A binder for the N-acetyltransferase domain-containing protein from Cloacibacillus faced a mixed chemical surface. Greasy side chains such as tryptophan, isoleucine and phenylalanine lay among aspartates and glutamates, and covering the former risked stripping water from the latter. Every structure and outcome here was computed, and none was measured.

Target sequence: MNAEYEIISLSARQELIPEAAVWFASKWGIAAEEYEESMRQAAADESAAVPNWYVVTDECGAVIAGAGVIENDFHDRTDLTPNLCALFVEEPHRRRGIAPRLLGAALAAARAAGIKKLYLVTEHENLYERYGWRHIAYAAGGDGAKMRVYESPEA

Starting minibinder, the first parent sequence: MEVSKSELKEIMRRLRKFKEENGSIEGKDLRKIFKEALEENGIEVDADSRASRFYGWKFRKMLDKGLTEEDVPKVFR

Predicted complex (target, then binder):
């Protein structure tokens, strides 16, 4: 049985920000206050293309997936911007097409705002190629951690 | 991973001291200092996590700009 789900931009649904910030913090370990600040920056300037934050809720309104678009996902390739980050789908909801829909929604919104490409960094191989993203470079974090940089598919 | 402002200031103090004593600080040393300081306070650190990348990036930028531990409250929420 497919559960209905809705991809929600937090700039359009600002009442969800406190809950979403706590949810992202629980998945990625960065303080909820950092997420909330970024989410409110997005809400305060809707003409800005970045940052933007997206969540998916289940029928009960609980956050079950999300992703963000920020200027830089904490790496040294600052020329490869903006970045899709923090993509997570709760395990019971995986393999239902939510991740590619989040990627697609973020890319579509970026293009509507005049941004042609998004980038992401990951330690994974052979995952994002399935969604049409292409490995184009390497990046390093502030502690020297090496990551692959992927570029979004062509429109 | 929950890291207090006091812990972040201490990490910055250690990073600055290391950089002053050695002339520079490489990513491996930054990671080692960060991990050791947090583990001394009972905080488990996953070096491959997005959280560790966030903190590593913020500290690197602070070091590059010559900031001090007094700037921690302006850099971190």
């Amino acid at each position: 049985m497919n559960a209905e789900y809705e991809i929600i931009s937090l700039s359009a649904r600002q009442e969800l920000i406190p809950e979403a910030a706590v949810w992202f913090a629980s998945k990625w370990g960065i303080a909820a206050e950092e997420y909330e600040e970024s989410m409110r920056q997005a809400a305060a300037d809707e003409s800005a293309a970045v940052p933007n934050w997206y969540v998916v809720t289940d029928e009960c309104g609980a956050v079950i997936a999300g992703a963000g678009v920020i200027e830089n996902d904490f790496h040294d390739r600052t020329d490869l911007t903006p970045n899709l980050c923090a993509l997570f789908v709760e395990e019971p909801h995986r393999r239902r097409g939510i991740a590619p829909r989040l990627l697609g929604a973020a890319l579509a919104a970026a293009r509507a705002a005049g941004i042609k490409k998004l980038y992401l960094v990951t330690e994974h191989e052979n995952l994002y190629e399935r969604y049409g993203w292409r490995h184009i470079a390497y990046a390093a974090g502030g502690d020297g951690a090496k990551m692959r940089v992927y570029e979004s598919p062509e429109a | 991973m929950e890291v207090s402002k006091s812990e972040l200031k201490e990490i910055m103090r250690r990073l600055r001291k290391f950089k002053e004593e050695n002339g520079s600080i490489e990513g491996k040393d930054l990671r080692k200092i960060f991990k050791e300081a947090l583990e001394e306070n009972g905080i488990e650190v996953d070096a491959d996590s997005r959280a560790s990348r966030f903190y590593g990036w913020k500290f690197r930028k602070m070091l590059d700009k010559g900031l001090t531990e007094e700037d921690v409250p302006k850099v971190f929420r």

## Mutant 1

Arginine 31 to isoleucine, arginine 50 to glutamate and arginine 77 to tryptophan gave a mutant that bound far less favorably than the parent sequence in simulations. The binder's arginines had met the target's Asp143, Asp73 and Glu37, respectively. No reliable complex emerged, plausibly because so much complementary charge was lost.

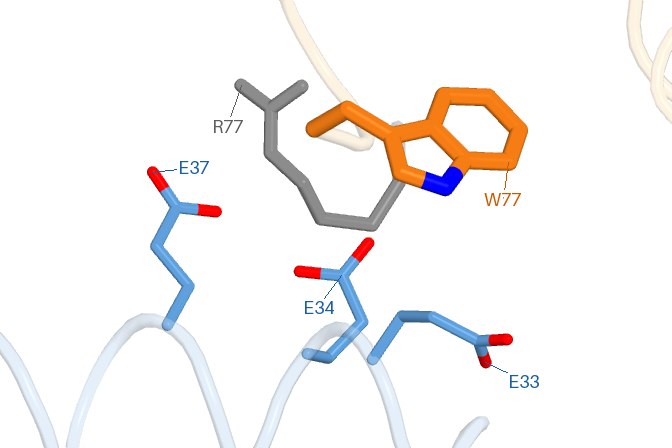
Arginine 77 to tryptophan, overlaid on the parent's pose near target Glu33, Glu34 and Glu37, with old side chains gray, new ones orange and target residues blue. Only one of the repeated predictions is pictured each time, with dashes for its possible hydrogen bonds; the text follows the consensus of the predictions, so the two can differ.

## Mutant 2

Owing to methionine 1 to tyrosine and phenylalanine 54 to asparagine, the predicted complex weakened greatly. Binder Met1 had only grazed the target, whereas Phe54 had rested against target Ile30, Glu34 and Phe74. Small, polar asparagine probably covered that patch poorly, although the mutant's placement was too uncertain to tell.

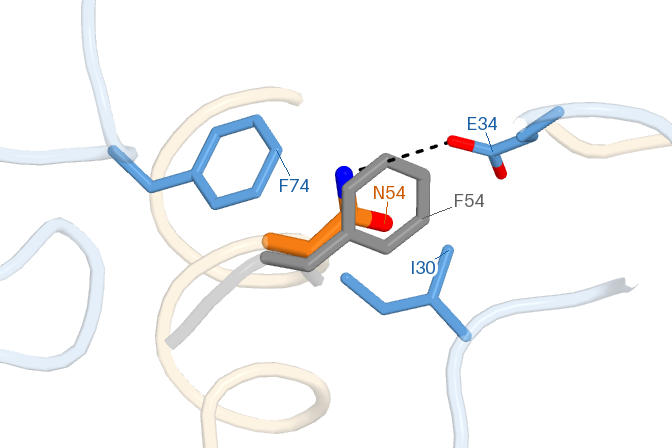
Phenylalanine 54 to asparagine beside target Ile30, Glu34 and Phe74.

## Mutant 3

What arginine 31 to methionine, alanine 51 to aspartate and phenylalanine 54 to isoleucine produced was much weaker predicted binding. No dependable pose remained. Possible causes included losing the binder's ring at 54 and burying a charge where its Ala51 had touched target Gly29.

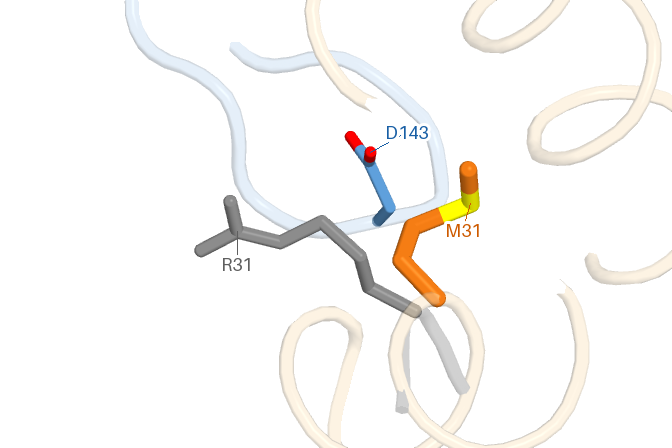
Arginine 31 to methionine, overlaid on the parent's pose near target Asp143.

## Mutant 4

Arginine 31 to glutamate and alanine 51 to leucine had a roughly neutral influence on predicted binding. Binder Glu31 brought a like charge near target Asp143, and Arg60 left target Gly142. However, binder Leu51 reached target Ile30 as well as Gly29, and Ser52 hydrogen-bonded to target Asp143. Gains and losses may have cancelled, and the parent sequence stayed.

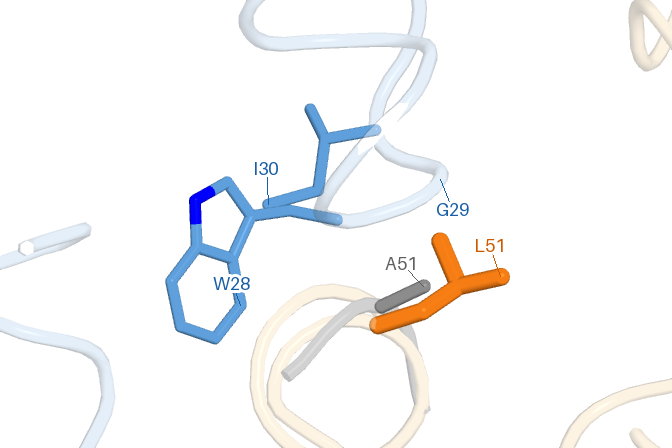
Alanine 51 to leucine beside target Trp28, Gly29 and Ile30.

## Mutant 5

Grafting alanine 47 to leucine and arginine 50 to tyrosine onto the parent sequence improved its predicted grip. Binder Arg50 had lain against target Trp28, Ile30 and Cys85, hydrogen-bonding to Tyr35 and forming a salt bridge with Asp73. Tyr50 kept the target's Trp28 and Ile30, added Phe74 and hydrogen-bonded to Asp73. A ring tipped with a hydroxyl seemed suited to a greasy pocket containing an acid.

Binder Leu47, like the alanine, only brushed target Asp143, so tyrosine was the likelier contributor, though it was not tested alone. Both mutations were carried forward.

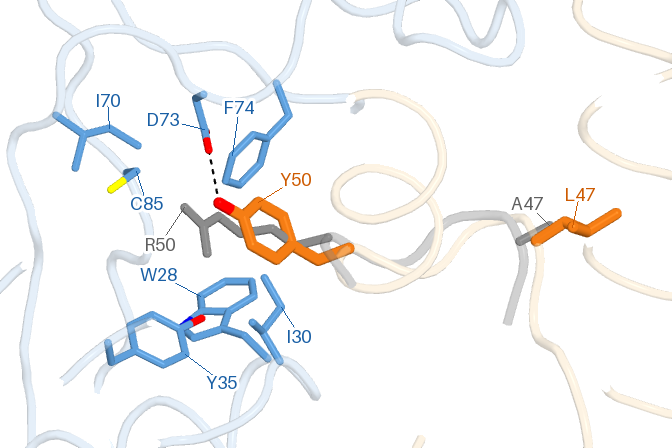
Arginine 50 to tyrosine and alanine 47 to leucine, with target Trp28, Ile30, Asp73 and Phe74.

## Mutant 6

With arginine 31 to lysine, the simulated mutant bound about as favorably as the parent sequence. Binder Lys31 still touched target Asp143 but lacked the arginine's hydrogen bond to its backbone, suggesting that this bond mattered little. Arginine was retained.

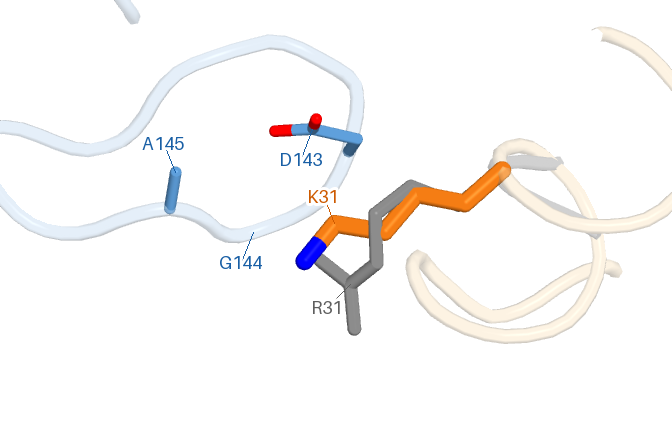
Arginine 31 to lysine beside target Asp143.

## Mutant 7

Owing to glutamate 2 to asparagine, lysine 9 to arginine and isoleucine 43 to valine, the modelled complex strengthened. None of these binder positions touched the target consistently, before or after, so contacts did not explain the gain. This mutant became the parent sequence.

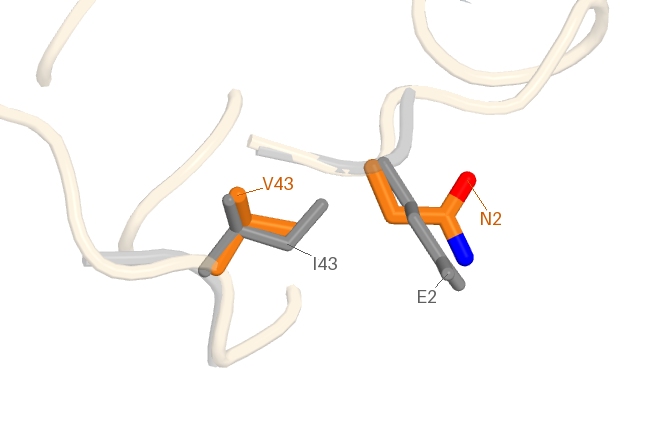
Glutamate 2 to asparagine and isoleucine 43 to valine, with no target residue close enough to draw.

## Mutant 8

What glycine 56 to leucine produced was tighter predicted binding. Gly56, in the binder's third helix, had scarcely reached target Gly142. Leu56 settled against target Asp143, as did binder Leu30, while binder Trp57 gained contact with target Gly141 and Gly142. Leucine probably filled a gap beside this loop and may also have steadied the helix, which glycine tends to destabilize. The mutation was kept.

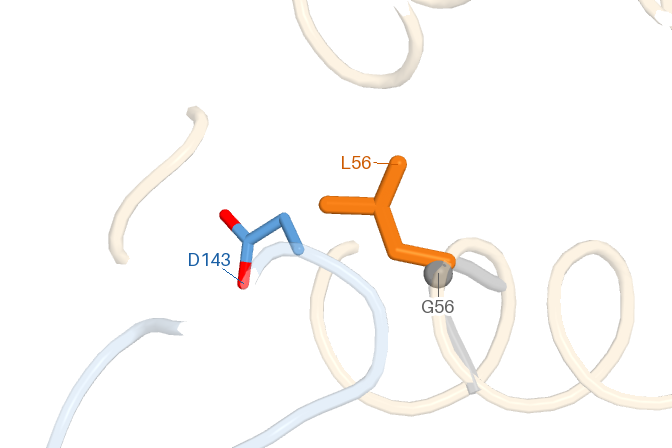
Glycine 56 to leucine beside target Asp143.

## Mutant 9

Tyrosine 50 to phenylalanine, arginine 60 to glutamine and phenylalanine 76 to methionine strongly disfavored predicted binding. The mutant found no convincing position on the target. Binder Phe50 lacked the hydroxyl that had bonded to target Asp73, and Gln60 was shorter than the arginine that had reached the backbone of target Gly142. Either loss could have contributed, while binder Phe76 had been peripheral.

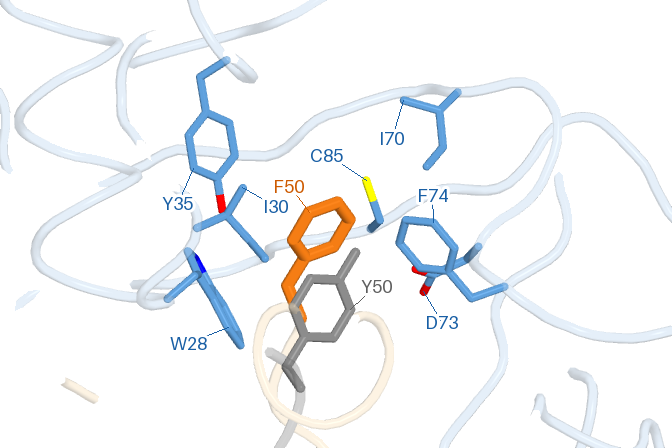
Tyrosine 50 to phenylalanine among target Trp28, Ile30, Asp73 and Phe74.

## Mutant 10

Grafting tyrosine 50 to arginine and phenylalanine 54 to tyrosine onto the parent sequence loosened its predicted grip. Binder Arg50 regained its salt bridge with target Asp73 but gave up Ile30 and Phe74. Binder Tyr54 kept the old ring's contacts and hydrogen-bonded to target Glu34, while Arg77 lost packing against target Glu33 and Glu34. The added polar bonds apparently did not repay the lost packing.

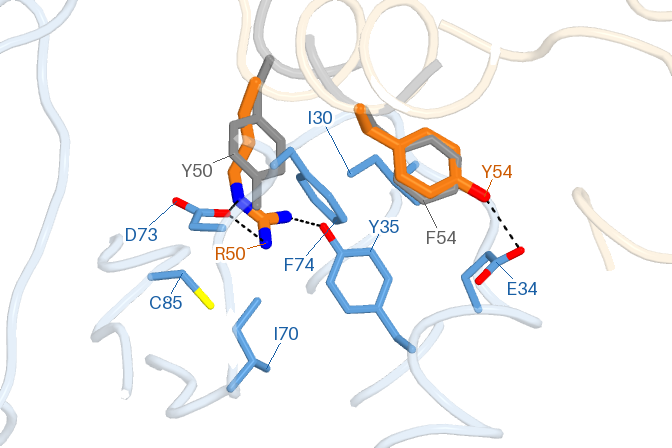
Tyrosine 50 to arginine and phenylalanine 54 to tyrosine, with target Ile30, Glu34, Asp73 and Phe74.

## Mutant 11

Arginine 31 to glutamine, aspartate 48 to glutamate and tyrosine 50 to arginine gave less favorable simulated binding than the parent sequence. Binder Gln31 hydrogen-bonded to target Asp143 but could not maintain the parent's salt bridge, and Glu48 made no lasting contact. Binder Arg50 again paired with target Asp73 and missed Phe74, supporting an inferred preference for tyrosine.

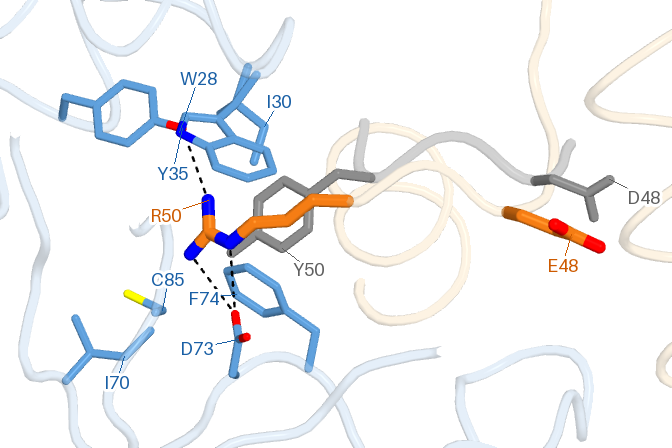
Tyrosine 50 to arginine and aspartate 48 to glutamate, with target Trp28, Ile30, Asp73 and Phe74.

## Mutant 12

Owing to arginine 53 to methionine and lysine 58 to isoleucine, the predicted complex weakened sharply. Binder Met53 lay against target Phe74 and Met147 but could not replace the arginine's salt bridge with Asp73. Position 58 lost only a glancing contact with target Phe74, so the missing salt bridge was the likelier cause.

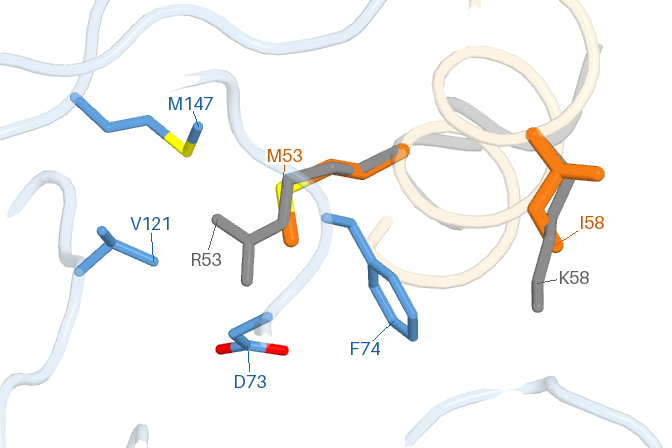
Arginine 53 to methionine and lysine 58 to isoleucine near target Asp73, Phe74 and Met147.

## Mutant 13

What alanine 37 to valine, tyrosine 50 to lysine and phenylalanine 54 to arginine produced was far weaker predicted binding. Binder Val37 stayed off the interface. Lys50 and Arg54 formed salt bridges with target Asp73 and Glu34, respectively, while binder Arg77 lost its backbone hydrogen bond to Glu34. Flexible, charged chains probably covered the target's Ile30 and Phe74 less well than rings had.

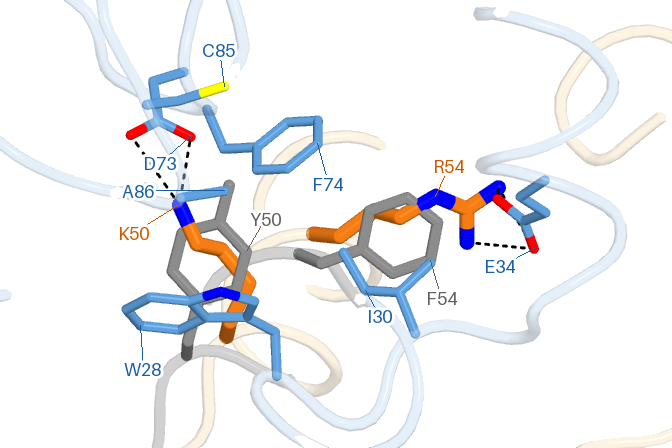
Tyrosine 50 to lysine and phenylalanine 54 to arginine, with target Ile30, Glu34, Asp73 and Phe74.

## Mutant 14

Arginine 53 to alanine, phenylalanine 54 to arginine and phenylalanine 76 to alanine heavily disfavored predicted binding. No trustworthy complex was obtained. The binder had lost both its salt bridge to target Asp73 and its ring against target Ile30 and Phe74, which could account for the result.

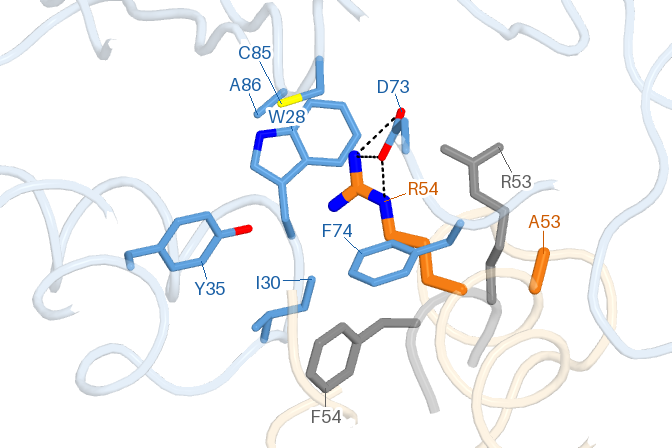
Phenylalanine 54 to arginine and arginine 53 to alanine near target Ile30, Asp73 and Phe74.

## Mutant 15

Grafting glycine 27 to proline, tyrosine 50 to tryptophan and lysine 58 to phenylalanine onto the parent sequence greatly loosened its predicted grip. With the pose unresolved, the cause was uncertain. Tryptophan may have crowded the pocket around target Trp28 and Asp73, or proline may have distorted the binder's second helix.

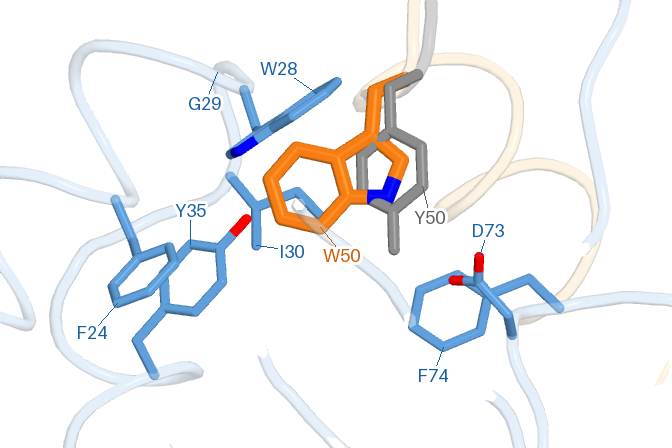
Tyrosine 50 to tryptophan, overlaid on the parent's pose near target Trp28, Ile30, Asp73 and Phe74.

## Mutant 16

With arginine 53 to leucine and phenylalanine 54 to histidine, the simulated mutant bound far less favorably than the parent sequence. Binder Leu53, like methionine earlier, touched target Phe74 and Met147 but offered Asp73 no charge. Binder His54 hydrogen-bonded to target Glu34, and Lys58 formed a salt bridge with it, yet these additions apparently could not compensate.

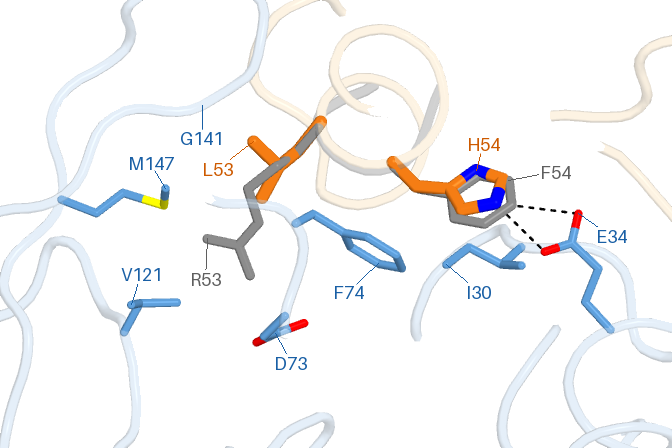
Arginine 53 to leucine and phenylalanine 54 to histidine near target Ile30, Glu34, Asp73 and Phe74.

## What the predictions favored

Mutant 8 was the best design, with far better predicted binding than the start and a confidently modelled interface. It carried Asn2, Arg9, Val43, Leu47, Tyr50 and Leu56.

Final sequence: MNVSKSELREIMRRLRKFKEENGSIEGKDLRKIFKEALEENGVEVDLDSYASRFYLWKFRKMLDKGLTEEDVPKVFR

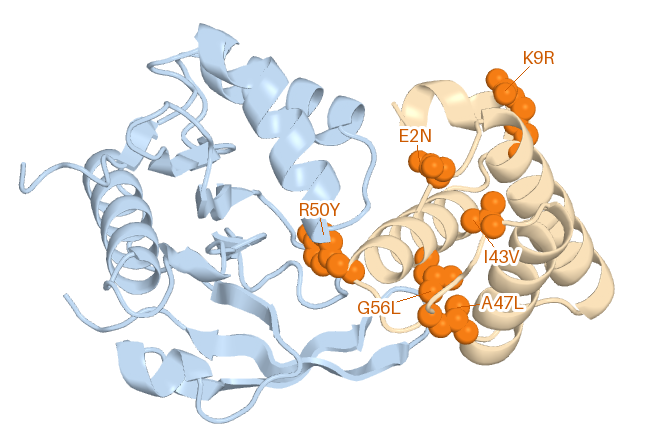
The final complex, with the target pale blue, the binder pale orange and side chains that differ from the start as orange spheres.

The binder's third helix carried most of the interface. The predictions favored tyrosine at 50 to cover target Trp28, Ile30 and Phe74 while bonding to Asp73, arginine at 53 to pair with that same acid, and phenylalanine at 54 against target Ile30 and Phe74. These preferences were inferred from combined mutations. Only leucine at 56, beside target Asp143, showed a benefit in isolation.

Binder Trp57, never varied, spanned the target's Phe74 and Gly142 loops, while Arg60 and Arg77 held target Gly142 and the helix around Glu34. Binder position 31 was more forgiving and accepted lysine. The predictions argued against removing the charge at 53 or replacing the rings at 50 and 54, even in exchange for new salt bridges.